# Reshaping a nanobody against a Pseudomonadota transposase

The target, a transposase from Pseudomonadota (possibly a single domain of it): MARPLRFEFAGALYHVTSRGDGREDIFCAVGDRRVFIDVLAGVWGRFNWIIHAYCLMTNHYHLLVEIPDGNLSKGMRELNGVYTQRFNRVYQRVGHVFQGR

The starting binder, a 120-residue nanobody: DVQLVESGGGLVQAGGSLGLSCAASGTSSNFVSMGWYRQAPGKQREMVATSVIITGIRYADSAKGRFTISRDNAKNTVYLQMNSLKPEDTAVYYCNYIKLKSPFEAERYWGQGTQVTVSS

Backbone model:
Amino acid sequence: MARPLRFEFAGALYHVTSRGDGREDIFCAVGDRRVFIDVLAGVWGRFNWIIHAYCLMTNHYHLLVEIPDGNLSKGMRELNGVYTQRFNRVYQRVGHVFQGR
Amino acid sequence: DVQLVESGGGLVQAGGSLGLSCAASGTSSNFVSMGWYRQAPGKQREMVATSVIITGIRYADSAKGRFTISRDNAKNTVYLQMNSLKPEDTAVYYCNYIKLKSPFEAERYWGQGTQVTVSS
């Protein structure tokens, strides 16, 4: 769940949360968090995101992020989408990994 | 409690340079981010430059190649060297520090602002 929605103000800090669909684990093996961070690094580079902090839980993650270019939705789609593709491939799953998509 | 003290603002002609500094007092370190923001009259406050543990140094497109952020961790001080200044750089410049209280409870501290005015 993405919060808050303050796209118009420079310096606004967004606390973004994404949770596993049905509260399922999104990080199952130790390498999964590393994969997520690699995907996130690609996203923050492409979308000019400033990641002030992150916390990777078992079935959800938190980002404390600043979005100078107003592209939170696009970046979140790529982040969760790319990680979902990897997760589904590794664990032979189909469908959504994250709630609300 | 954290107090931020900014200095270095002023009036400068286009093409000139200014150095801003901001020092934190009254606390230990643990700042995950130090940065500079600005607000021109009638505009929203915007990021200019940030130094963040996770993502490193970032600049707004308008600042790239002209501005340099640096910091002295021993003094809890962040700097902004501004070169090749343009009239559109005229704004109140604010420093900003972010400290984590818990996994995702953060405190954001702002300085009082320092005026930078660039005449043509």

The site centred on target strand residues I50 to C55, together with H62, L64 and E66 on another strand and W44 on a helix. It offered aromatic and aliphatic surface interspersed with polar groups. Numbering runs sequentially along each chain and follows no antibody scheme.

All structures here were modelled, and every effect on binding reflects a computed interface score rather than an experiment. Each round altered the incumbent, the best design up to that point.

## Round 1: R to I at position 58 and R to Y at position 108

Predicted affinity fell. In CDR2, isoleucine still lay against target I50, as the arginine had. In CDR3, binder R108 had formed a salt bridge with target E66, whereas tyrosine only grazed target L13. Losing that charge pair was the likeliest cost, though neither change was tested alone.

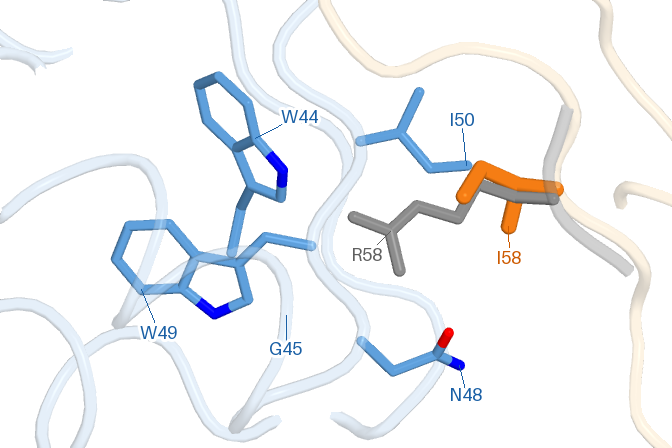
R to I at binder position 58 near target W44, N48, W49 and I50, with the old side chain gray, the new one orange and target residues blue. Dashes in these pictures mark polar contacts in a single prediction; only those that persist from model to model count as bonds in the text.

## Round 2: S to L at position 33 and F to G at position 104

This variant was far inferior by the score, and no reliable complex emerged. Binder S33, in CDR1, had hydrogen-bonded to target H52, and F104, in CDR3, had rested on target H62. Leucine has no hydroxyl and glycine no side chain, so either loss could have been responsible.

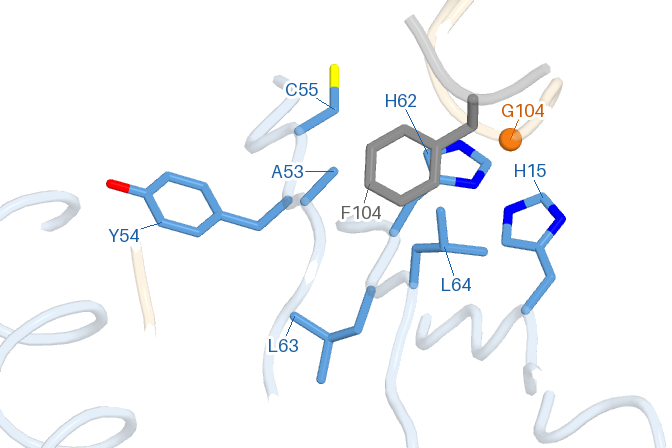
F to G at binder position 104, laid onto the earlier pose, with target H15, Y54, H62 and L64.

## Round 3: A to S at position 106

Predicted affinity was essentially unchanged, and the incumbent stayed. Both side chains at this CDR3 position only brushed target L64, so the added hydroxyl apparently had little to gain or disturb.

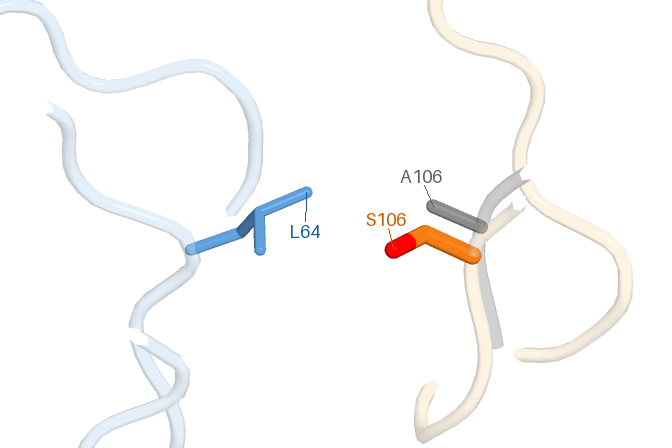
A to S at binder position 106, beside target L64.

## Round 4: I to S at position 54 and F to M at position 104

The pair was superior by the score and became the incumbent. Binder M104 kept the contact with target H62 and also reached H15, perhaps because a flexible chain followed that surface better than a rigid ring. In CDR2, serine retained target Y54 but gave up the isoleucine's contacts with W44, I51 and A53.

Next door, binder T55 gained a hydrogen bond to the target I51 backbone and a contact with Y54. Binder A106 settled against target L64, while binder V52 and T55 left target I50. The gain could not be assigned to either change alone.

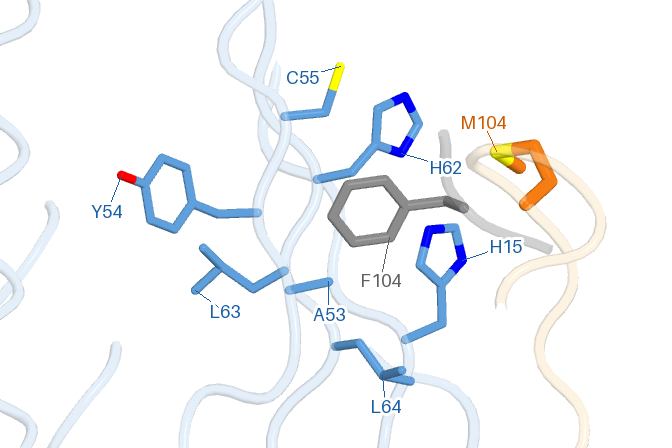
F to M at binder position 104, among target H15, Y54, C55, H62 and L64.

## Round 5: T to S at position 55 and L to R at position 100

Predicted affinity dropped sharply, and the model could not place the binder with confidence. Binder T55 had touched target W44, I51 and Y54, and L100, in CDR3, had covered target A53. Serine removed a methyl group, while arginine brought a charge to a nonpolar contact. The latter looked more disruptive, but the two were not separated.

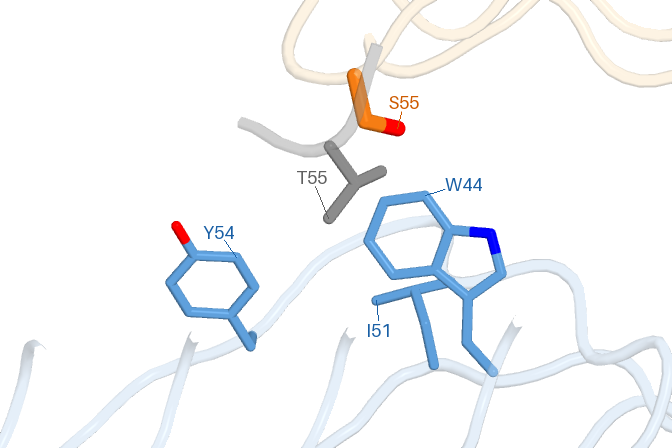
T to S at binder position 55, with target W44, I51 and Y54.

## Round 6: S to A at position 33 and T to S at position 55

The result was far inferior by the score, with no dependable pose. Alanine could not make binder S33's hydrogen bond to target H52. Serine at 55 kept a hydroxyl but offered less surface to target W44, I51 and Y54.

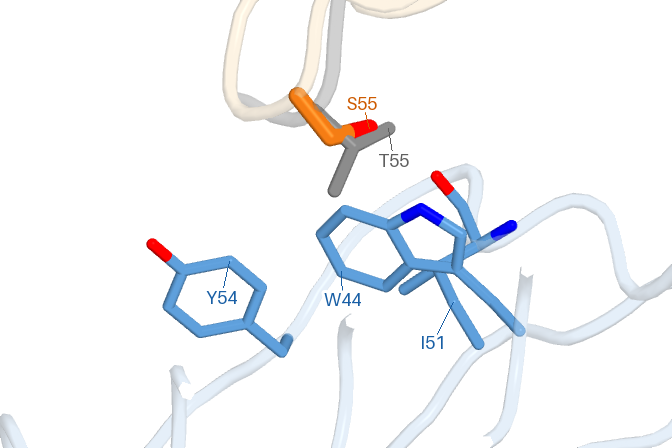
T to S at binder position 55, overlaid on the earlier pose beside target W44, I51 and Y54.

## Round 7: V to L at position 32 and T to S at position 55

Predicted affinity decreased steeply, and the docking became uncertain. Binder V32, in CDR1, had only skimmed target H52, and both changes were conservative, so the old contacts did not explain so large a loss.

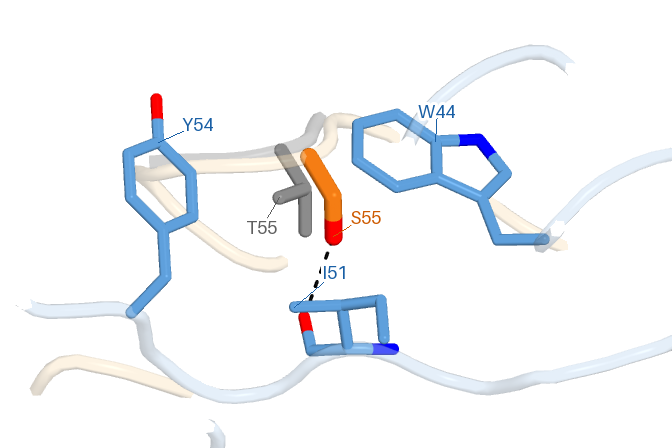
T to S at binder position 55, shown against target W44, I51 and Y54.

## Round 8: S to L at position 33 and T to S at position 55

By the score this pair was far inferior, again without a credible complex. Leucine removed the binder hydroxyl that engaged target H52. Serine at 55 was common to rounds 5 to 8, but it always had a companion change, so its own effect remained unknown.

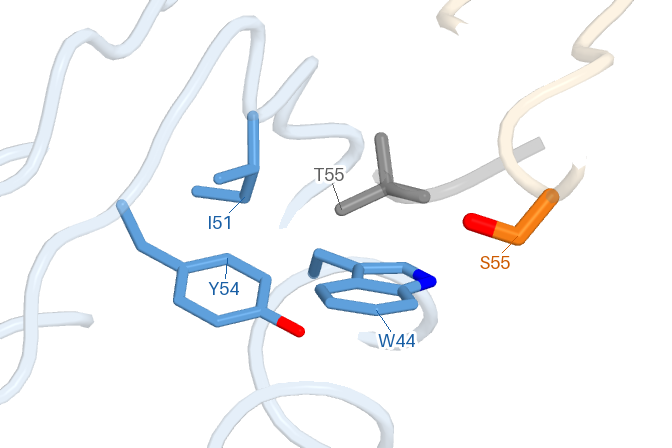
T to S at binder position 55, superposed on the earlier pose with target W44, I51 and Y54.

## Round 9: V to I at position 32 and I to F at position 98

Predicted affinity decreased, and the binder adopted a different pose. Binder I98, in CDR3, had sat on target H52, but phenylalanine lay against W44, I51 and Y54. Binder position 32 moved from the edge of target H52 onto Y54. The larger ring may not have fitted the original arrangement.

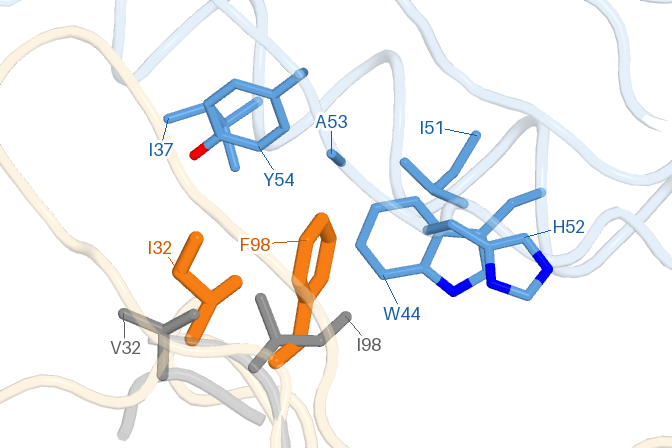
I to F at binder position 98 and V to I at 32, with the old binder laid onto the new pose near target W44, I51, H52 and Y54.

## Round 10: V to A at position 52 and S to I at position 54

Predicted affinity rose, and both changes were carried forward. The restored binder I54 spread over target W44, I51, A53 and Y54, where serine had reached only Y54. Binder V52 had pressed on target H52, whereas alanine just grazed I50 and I51.

Binder T55 and R58 picked up target I50, and framework M47 met target P68, although binder T55 left target Y54 and A106 eased off L64. Covering the hydrophobic patch again plausibly helped, but the alanine may also have contributed by making room.

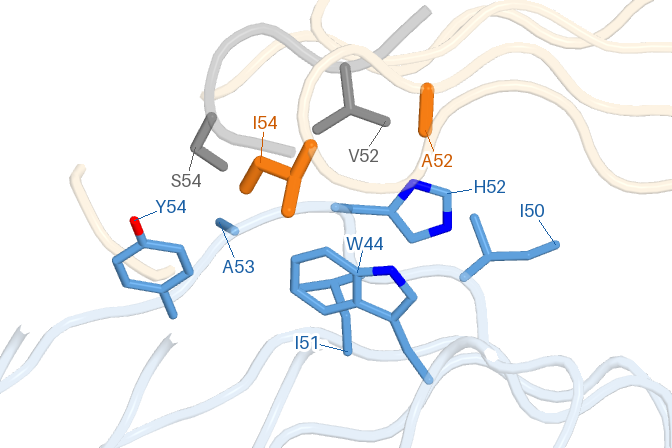
S to I at binder position 54 and V to A at 52, facing target W44 and I50 to Y54.

## Round 11: I to E at position 98 and R to N at position 108

A large fall in predicted affinity followed, and no pose could be trusted. Glutamate replaced the binder's hydrophobic contact with target H52 by a negative charge, and neutral asparagine could not form the salt bridge to target E66. Both probably suited this acidic neighbourhood poorly.

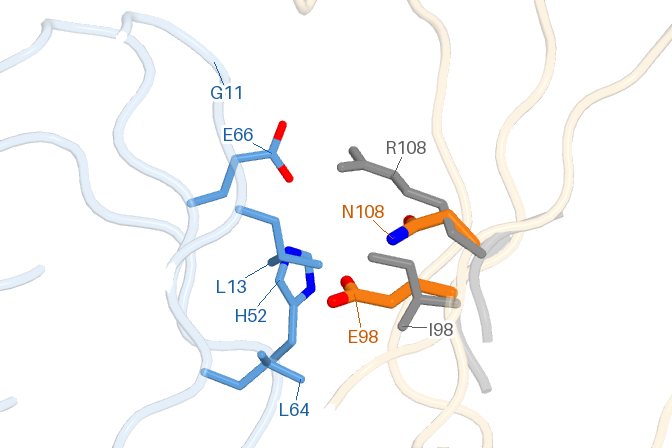
R to N at binder position 108 and I to E at 98, laid onto the earlier pose with target L13, H52, L64 and E66.

## Round 12: A to G at position 52 and I to R at position 98

The design was far inferior by the score and lacked a convincing pose. Glycine removed a light touch on target I50 and I51 and may have loosened CDR2. Arginine put a long, charged chain where binder I98 had met target H52. Like round 11, this was consistent with position 98 needing a compact nonpolar residue.

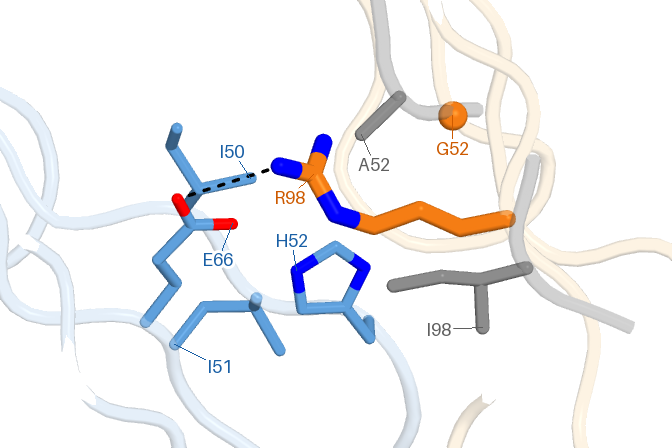
I to R at binder position 98 and A to G at 52, near target I50, I51, H52 and E66.

## Round 13: S to R at position 33 and T to I at position 55

Predicted affinity fell heavily, leaving the binder's placement unresolved. Both changes replaced small hydrogen-bonding residues with larger ones. Binder S33 had bonded to target H52, and T55 to the target I51 backbone. Isoleucine has no hydroxyl to do this, and arginine may have been too bulky.

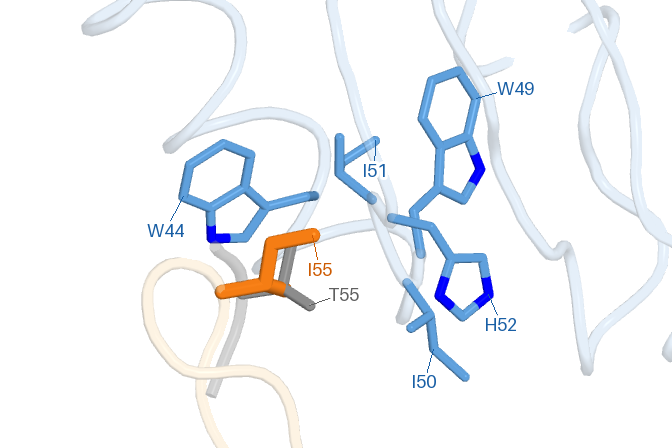
T to I at binder position 55, set onto the earlier pose with target W44, W49, I50, I51 and H52.

## Round 14: S to T at position 28

The score was about level, so the incumbent remained. Neither residue at this CDR1 position touched the target consistently. Binder M104 lost its contact with target Y54, without evident cost.

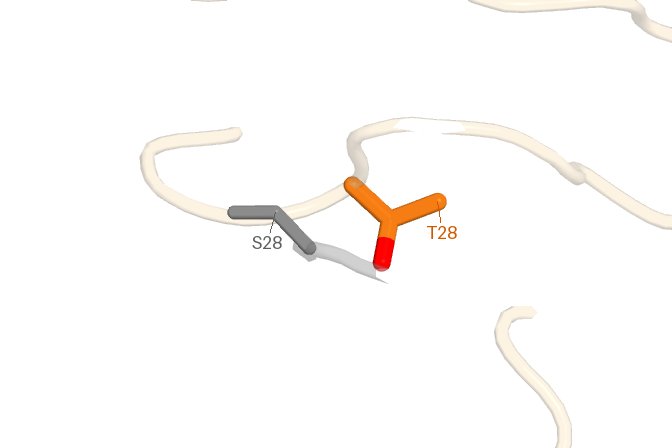
S to T at binder position 28, with no target residue close enough to draw.

## Round 15: T to S at position 55

Predicted affinity increased, giving a new incumbent. Serine kept the hydrogen bond to the target I51 backbone and the contacts with W44 and I51. It let go of target I50, and binder R58 lost a hydrogen bond to the target W49 backbone. These losses did not explain the gain, though dropping the methyl group may have eased a tight fit.

The same change had appeared in rounds 5 to 8, but with companions and on a binder carrying V52 and S54. Those companions, or that background, presumably accounted for the difference.

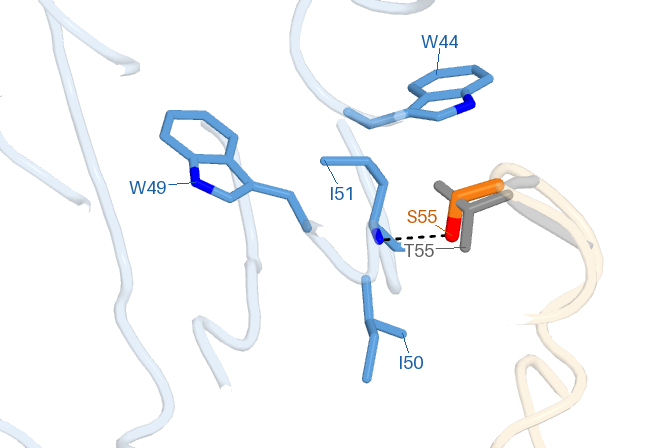
T to S at binder position 55, next to target W44, W49, I50 and I51.

## Round 16: V to L at position 32 and I to V at position 53

This pair was inferior by the score. Binder V32 now lay against target H52, but leucine only skimmed H52 and A53. Binder L100 also lost target A53, while R58 regained its bond to the target W49 backbone. Position 53, in CDR2, made no lasting contact either way, so leucine was the more obvious suspect, though an indirect effect on the loop remained possible.

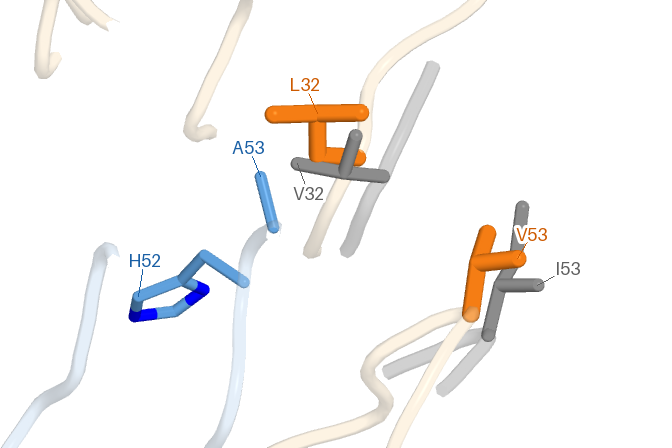
V to L at binder position 32 and I to V at 53, with target H52 and A53.

## Round 17: T to L at position 50

This single CDR2 change caused a large decrease in predicted affinity. Leucine still touched target I50, but the surroundings suffered. Framework Y37 stopped packing against target E66, binder M47 left target I50, and binder Y59 lost its backbone hydrogen bond to target N48. The bulkier side chain probably wedged the surfaces apart.

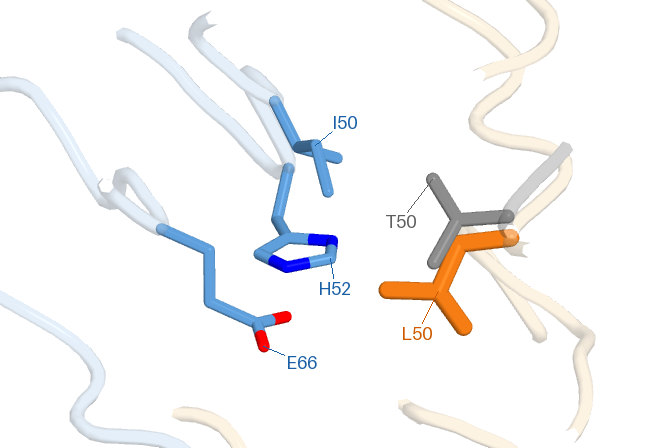
T to L at binder position 50, near target I50, H52 and E66.

## Round 18: S to T at position 55 and A to G at position 106

Predicted affinity fell. Threonine recovered target I50, and glycine, like alanine, only brushed target L64. Binder S33 and R108 added packing against target H52 and L13, respectively, but binder R58 and Y59 lost their contacts with target N48. The direction agreed with round 15's preference for serine, although the glycine may have shared the cost.

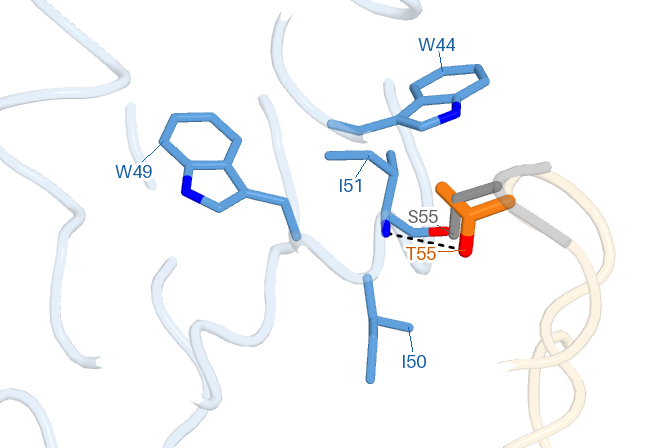
S to T at binder position 55, alongside target W44, W49, I50 and I51.

## Round 19: S to T at position 33 and L to P at position 100

The variant was inferior by the score. Threonine preserved the hydrogen bond to target H52 and packed against it, but proline only grazed H52 and A53, where leucine had covered A53. Binder M104 lost target Y54, C55 and L63, despite new contacts from binder P103 to target C55 and from R108 to target G11. Proline may have reshaped CDR3, though its effect was not isolated.

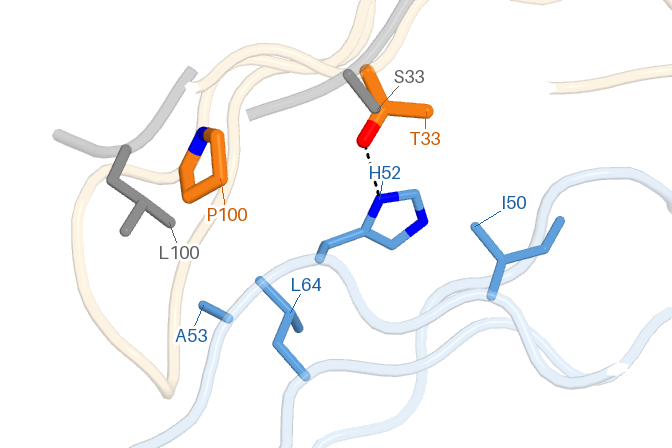
S to T at binder position 33 and L to P at 100, with target I50, H52, A53 and L64.

## The best design and what the target wants

The best design came from round 15. It differed from the start by V to A at position 52, T to S at position 55 and F to M at position 104. It was far superior to the start by the score, and its interface was modelled with confidence.

Its sequence: DVQLVESGGGLVQAGGSLGLSCAASGTSSNFVSMGWYRQAPGKQREMVATSAIISGIRYADSAKGRFTISRDNAKNTVYLQMNSLKPEDTAVYYCNYIKLKSPMEAERYWGQGTQVTVSS

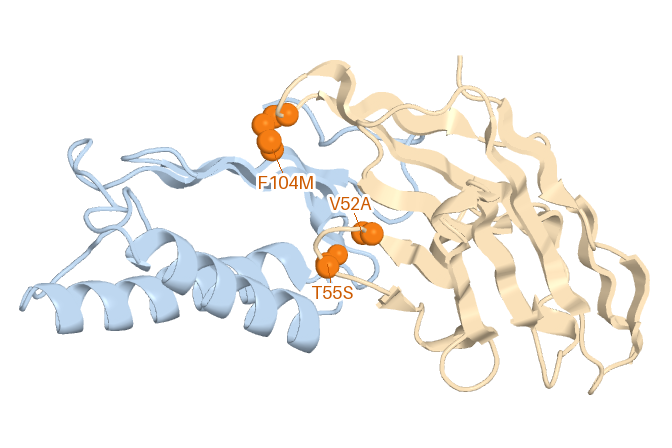
The whole final complex, with the target pale blue, the binder pale orange and side chains that differ from the start as orange spheres.

The predictions favored nonpolar side chains of moderate size over the target's strands: binder I54 on target W44, I51, A53 and Y54, binder V32 and I98 on target H52, and binder L100 on target A53. Flexible binder M104 spanned target H15, A53 to C55 and H62 to L64.

They also favored well-placed polar groups. These were a small hydroxyl residue at binder 33 for target H52, serine at 55 for the target I51 backbone, and R108 with Y37 for target E66. Binder R58 and Y59 held the edge around target W44 and N48.

The clearest thing to avoid was extra bulk at binder 50, and the best design also had a small residue at neighbouring 52. Paired changes argued, less directly, against charge at 98 or 100, an aromatic ring at 98, proline at 100, glycine at 104, and losing the hydroxyls at 33 and 55 or the positive charge at 108. Conservative changes at 28 and 106 made little predicted difference on their own.